# Fitting a nanobody to a FeoA-like domain

A surface of small polar side chains with scattered hydrophobic ones poses a chemical problem: a binder must cover the greasy patches without stranding polar groups that give up their water. The FeoA-like domain-containing ferrous iron transporter protein from Mucispirillum offered such a surface, spread over a helix, a strand and nearby loops. All structures and outcomes here were computed, and no affinity was measured.

Target sequence: MKLSDAVANNTYIISSLSCDNHSDTLRISALGFIPGSKIKLLQSSPYKICVIGSGKIAISDNMADMINVEK

Starting nanobody: QVQLQQSGGGLVQAGGSLRLSCAASGRTSSIDFVGWFRQAPGKEREFVGGISLSEGDETYADSVRGRFTISRDDAKATVYLQMNSLKPEDTAVYYCATDKKTRRRGVNEYTFIWGQGTQVTVSS

Computed backbone of the complex, before any changes:
Amino acid sequence: MKLSDAVANNTYIISSLSCDNHSDTLRISALGFIPGSKIKLLQSSPYKICVIGSGKIAISDNMADMINVEK
Amino acid sequence: QVQLQQSGGGLVQAGGSLRLSCAASGRTSSIDFVGWFRQAPGKEREFVGGISLSEGDETYADSVRGRFTISRDDAKATVYLQMNSLKPEDTAVYYCATDKKTRRRGVNEYTFIWGQGTQVTVSS
């Protein structure tokens, strides 16, 4: 499922990225969204806040649409 | 189809330098994104730096900006990570990765192909 559709207060594993090009892969991984890594979605609205490792990051719905997650 | 072989790690004193290598074999003509990542014991794998070979875009994590530089040798299908001014906090297993496109239900999806990892240890 897309991170954009994920339910808050859950931990997910990033399975793949749905990107248009390799520059998006570079940009998304630079923010910490790495295939195989765990993330916790703290908030889905009004914008998404994720915990990755020890850091928090706010992301747009457009970026969340590029990130596929499981569980 | 694509394999990544890493080399160049080791033990170095703080302030020192190392160069890591990531050599690709197989269908290397499809490689464009190459990223460097690191994982210290008990921590999640984190982004260090990356390059798009076709576009030349480079991105570095703030913790390494100005100290680490990505370079390449296209004839050898190899990407390098030059690490200068090394600090003890740079101690980790370093991984290179490339993306692999697959098509699912009419959608392009990218996963990563990883190198085997190279230990870098920086002593104070």

Residues are numbered sequentially along each chain, without an antibody numbering scheme. In the starting model, the nanobody's CDR1 met the target helix, CDR3 reached both the helix and the strand, and framework aromatics lay against target L26, S29, A30 and I34. Each trial mutated the best nanobody so far, called the current lead.

## 1. F to H at position 33

The predicted effect of F to H at position 33 on target engagement was a large reduction. In CDR1, F33 had rested against target T25 and L26. Histidine's more polar ring may have suited the leucine poorly, but the variant could not be placed reliably.

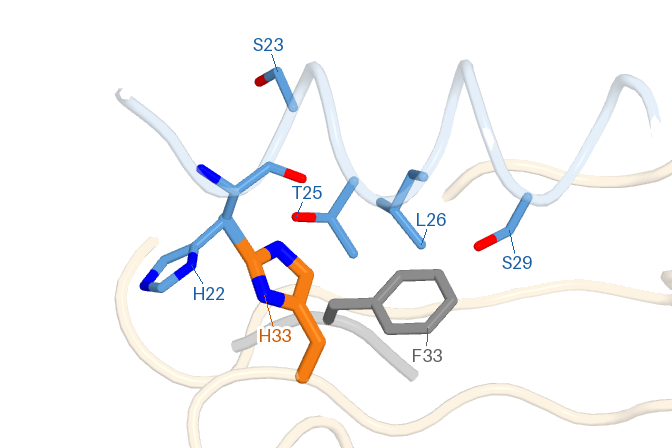
F to H at position 33 near target H22, T25 and L26, with the old side chain gray, the new one orange and target residues blue. Each close-up shows one of several predicted models, with close polar atoms joined by dashes; only those that persist from model to model count as bonds in the text.

## 2. S to G at position 52 and N to K at position 108

Binding after S to G at position 52 and N to K at position 108 was predicted to be much weaker. S52 in CDR2 had grazed target S23 and L26, and N108 in CDR3 had brushed target L17 through C19. No dependable complex emerged, and neither mutation could be blamed individually.

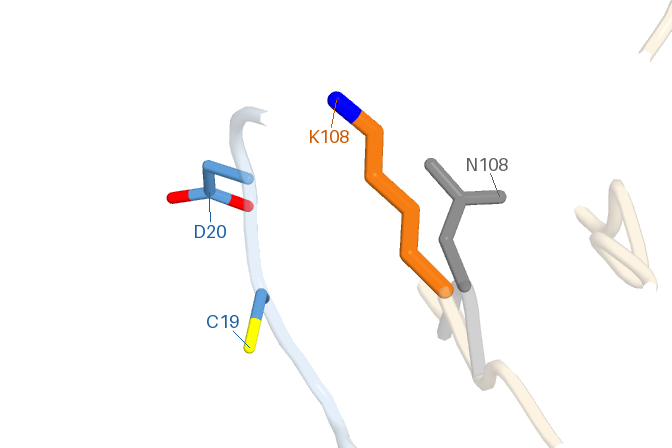
N to K at position 108 beside target C19 and D20.

## 3. F to R at position 33 and N to L at position 108

Combining F to R at position 33 with N to L at position 108 was predicted to lower affinity sharply. It introduced a charge where F33 had met target T25 and L26, and removed the amide near target C19. The binding geometry became uncertain, and either change could have been responsible.

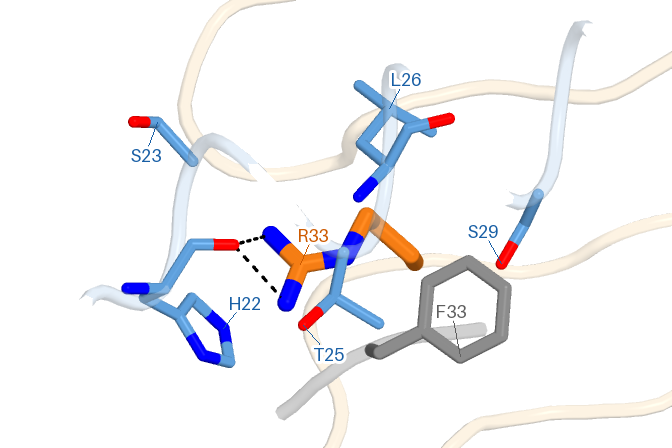
F to R at position 33 near target H22, T25 and L26.

## 4. Y to F at position 110

The variant with Y to F at position 110 was predicted to bind more tightly and became the current lead. This CDR3 residue kept its backbone hydrogen bond to the backbone of target L17, while its contacts spread from target C19 to D20, N21 and H22. Removing the hydroxyl may have let the ring settle closer to that loop. Nanobody F112 lost contact with target I34.

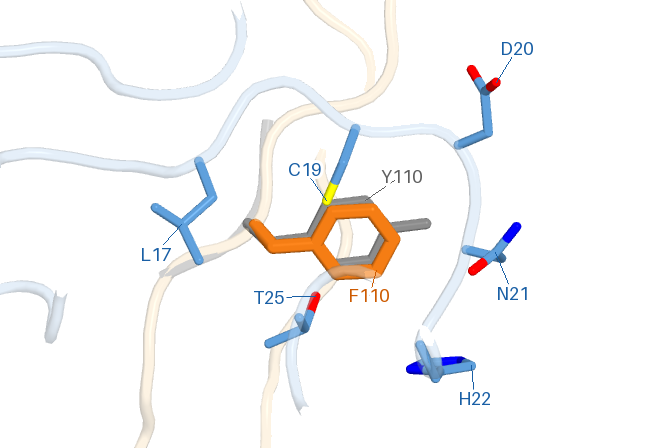
Y to F at position 110 among target L17, C19, D20, N21 and H22.

## 5. F to H at position 110

With F to H at position 110, modelled engagement fell far below that of the current lead. F110 had lain along target C19 through H22, whereas the histidine variant found no convincing placement. A smaller, more polar ring was probably a poor substitute there.

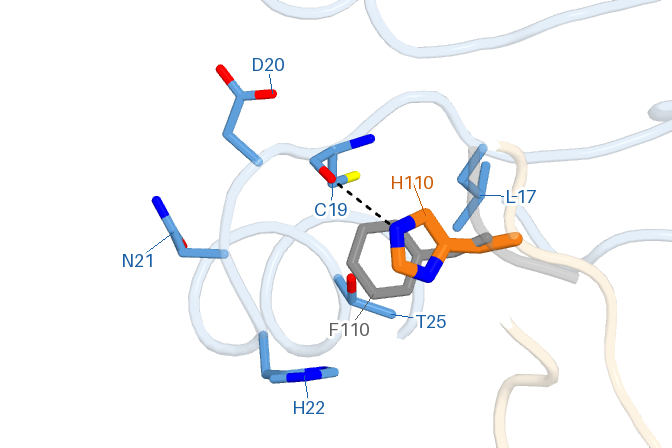
F to H at position 110 among target L17, C19, D20, N21 and H22.

## 6. F to I at position 112

Predicted binding after F to I at position 112 was much weaker. F112 in CDR3 had covered target T25, S29 and P35, and its replacement left no reliable bound model. Isoleucine is also hydrophobic, so the flat ring's shape probably mattered.

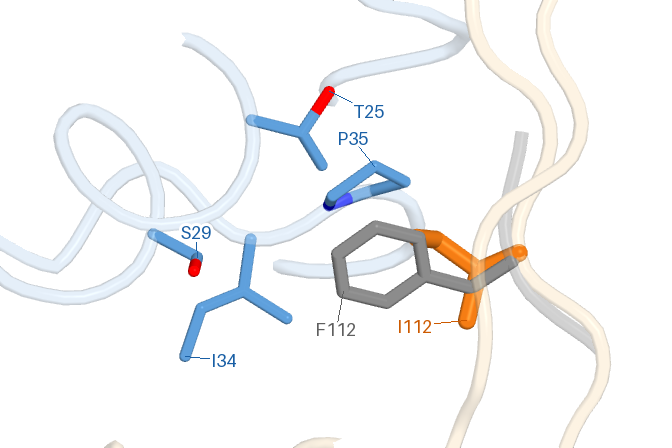
F to I at position 112, laid onto the earlier design's pose, with target T25, S29, I34 and P35.

## 7. F to Y at position 112

The mutation F to Y at position 112 was also classed as strongly affinity-lowering in the prediction. It kept the ring that had met target T25, S29 and P35, yet the complex could not be modelled with confidence. The added hydroxyl may have been hard to accommodate.

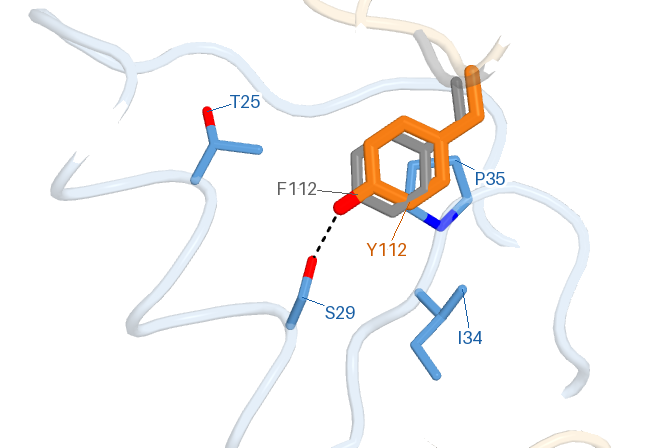
F to Y at position 112 with target T25, S29, I34 and P35.

## 8. N to D at position 108

The variant with N to D at position 108 was expected to bind far less tightly than the current lead. N108 had only skimmed target L17 through D20, but aspartate gave no trustworthy complex. Repulsion from target D20, or loss of the amide's hydrogen bond donor, could have contributed.

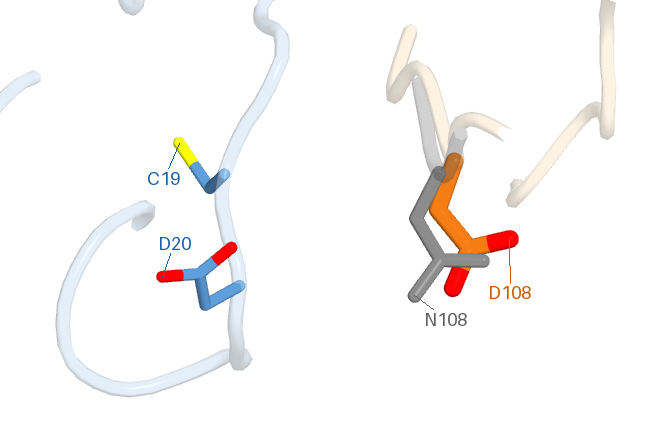
N to D at position 108 beside target C19 and D20.

## 9. F to A at position 33

Changing F to A at position 33 greatly reduced predicted engagement. In the current lead, F33 leaned on target L26. A lone methyl group may have left too little surface for that contact, although no reliable structure was obtained to show it.

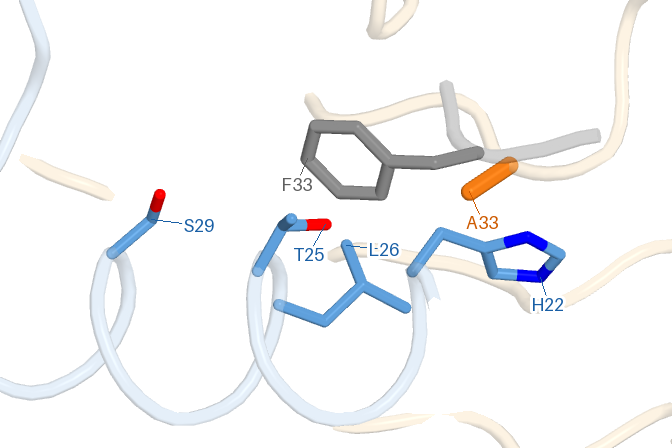
F to A at position 33 near target H22, T25, L26 and S29.

## 10. F to I at position 110

Binding after F to I at position 110 was predicted to be weaker. I110 preserved the backbone hydrogen bond and rested against target L17, but gave up target C19 through H22. Nanobody D99 lost its packing against target H22 and T25 and its hydrogen bond to T25, while F112 regained target I34. The phenyl ring apparently spanned a stretch that a branched aliphatic chain could not.

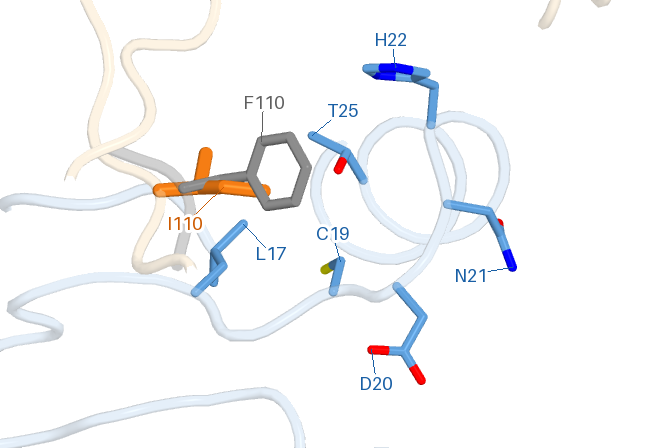
F to I at position 110 among target L17, C19, D20, N21 and H22.

## 11. N to G at position 108

Prediction marked N to G at position 108 as strongly affinity-lowering. Where N108 had made only glancing contact, G108 formed a backbone hydrogen bond with target C19. Nanobody D57 and E109 gained hydrogen bonds to target S23 and N68, respectively, and F112 reached target I34. However, F110 lost target C19 and D20, and D99 no longer packed against target H22. The new bonds seemed not to repay the disturbed packing.

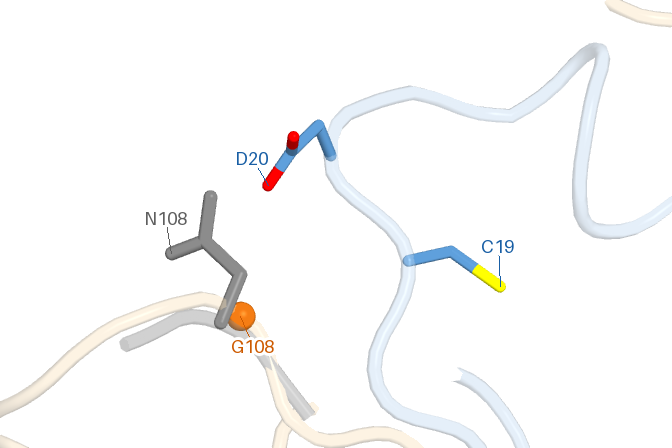
N to G at position 108 beside target C19 and D20.

## 12. D to H at position 32

The variant with D to H at position 32 bound more tightly in the prediction and became the current lead. D32 in CDR1 had simply touched target H22; H32 kept that contact and added a hydrogen bond. An imidazole offers both a flat face and polar nitrogens, which plausibly suited another histidine. The gain came despite nanobody F47 losing target L26 and S29, and F110 losing target D20.

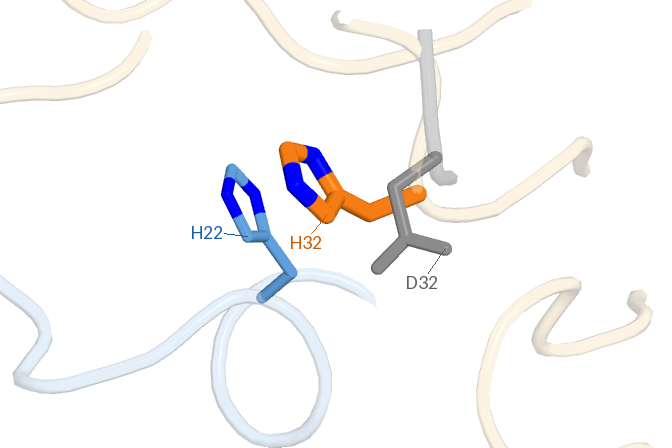
D to H at position 32 beside target H22.

## 13. D to P at position 99

The computed effect of D to P at position 99 was a large drop in engagement. D99 in CDR3 had hydrogen bonded to target H22 and nestled against H22 and T25. Proline removes the carboxylate and constrains the backbone, and either could explain why no credible complex remained.

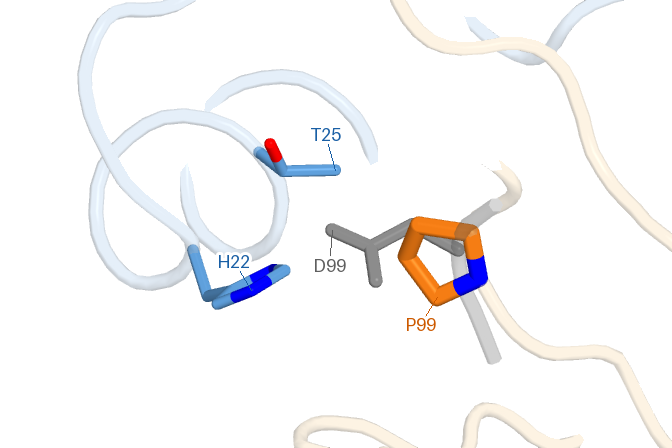
D to P at position 99 with target H22 and T25.

## 14. F to T at position 33

Binding after F to T at position 33 was predicted to be stronger, making this variant the current lead. T33 touched target H22 and L26, as F33 had. Nanobody F47 recovered target S29, while H32 lost its hydrogen bond to target H22. A compact, branched side chain may have filled the space better than alanine with less crowding than larger residues. The other substitutions here, however, had been tried before H32 was introduced.

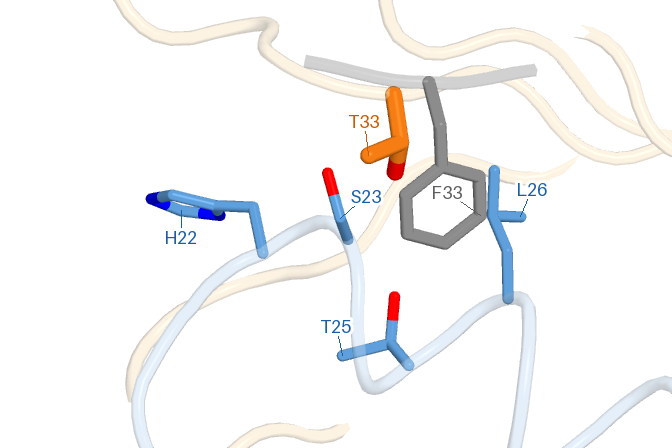
F to T at position 33 near target H22, S23, T25 and L26.

## 15. G to V at position 50 and F to Y at position 112

Together, G to V at position 50 and F to Y at position 112 were predicted to lower affinity greatly. V50 in CDR2 pressed against target L26, which glycine had scarcely reached. Y112 retained target T25 and P35 and hydrogen bonded to target S29. Meanwhile, nanobody F47 lost S29, and E55 and E109 lost their hydrogen bonds to target S23 and S16, respectively. Tyrosine had fared badly alone in trial 7, so the effect of valine remained unknown.

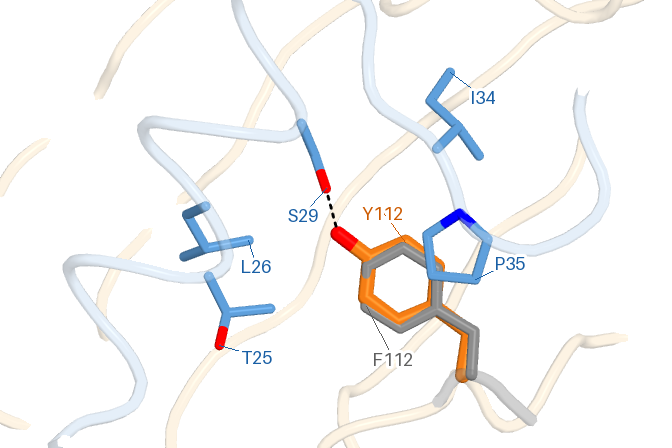
F to Y at position 112 with target T25, L26, S29, I34 and P35.

## 16. S to I at position 52

The variant with S to I at position 52 was predicted to bind about as tightly as the current lead, and was not carried forward. I52 made firm contact with target S23, which S52 had only brushed, but nanobody E55 lost its hydrogen bond to that serine. The two effects may have cancelled.

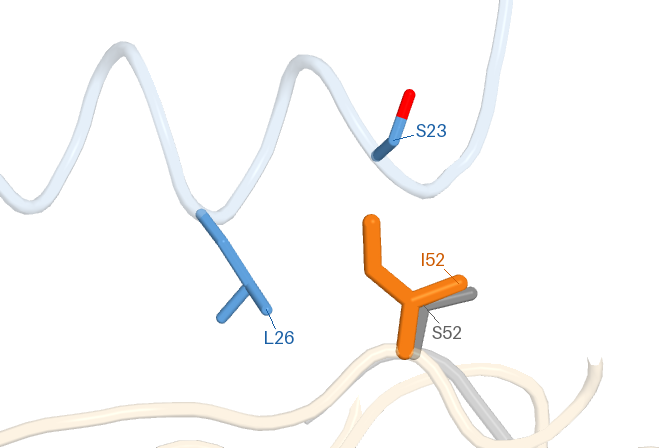
S to I at position 52 with target S23 and L26.

## 17. V to T at position 107 and E to I at position 109

The CDR3 pair V to T at position 107 and E to I at position 109 improved predicted engagement and gave a new current lead. Position 107 had no steady target contact before or after. I109 gave up the glutamate's hydrogen bond to target S16 and only grazed target S16 through S18 and N68, while F110 regained target D20. These contacts did not clearly explain the gain, and neither mutation was tested alone.

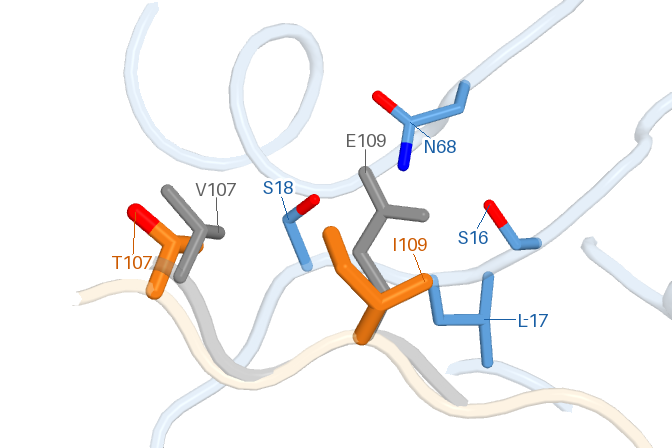
E to I at position 109 and V to T at position 107, with target S16, L17, S18 and N68.

## What the target asked of a binder

The best design came from trial 17 and carried H32, T33, T107, I109 and F110. Its interface was modelled with confidence, and its predicted binding was far stronger than that of the starting nanobody.

Final nanobody: QVQLQQSGGGLVQAGGSLRLSCAASGRTSSIHTVGWFRQAPGKEREFVGGISLSEGDETYADSVRGRFTISRDDAKATVYLQMNSLKPEDTAVYYCATDKKTRRRGTNIFTFIWGQGTQVTVSS

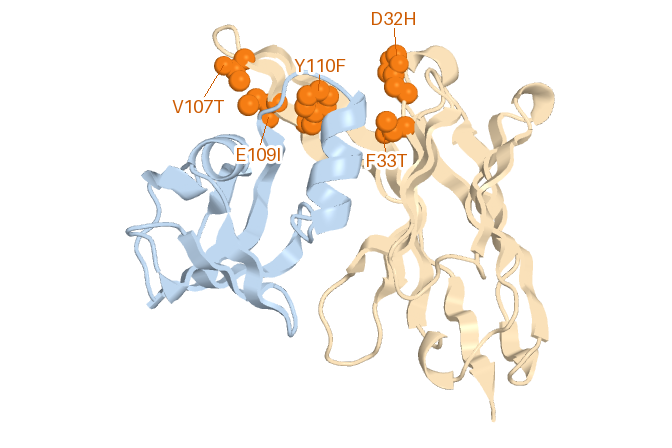
The final complex, with the target pale blue, the nanobody pale orange and side chains that differ from the start as orange spheres.

The predictions favored phenylalanine at two CDR3 positions. F110 lay across target C19 through H22 and T25, with its backbone bonded to target L17, while F112 covered target T25 and P35. Around target H22, they favored polar partners: H32 against it, T33 bridging to target L26, and D99 hydrogen bonding to H22 and T25. N108 was best retained, and in the final model it hydrogen bonded to the backbone of target D20. Framework F37, F47 and W114 covered target S29, A30 and I34 between them, and E44 bonded to the backbone of target K38, though none of these four was varied.

The predictions argued against polar rings or isoleucine at positions 110 and 112, histidine or alanine at 33, proline at 99, and aspartate or glycine at 108. Overall, they favored closely fitting side chains over extra hydrogen bonds gained at the expense of existing contacts.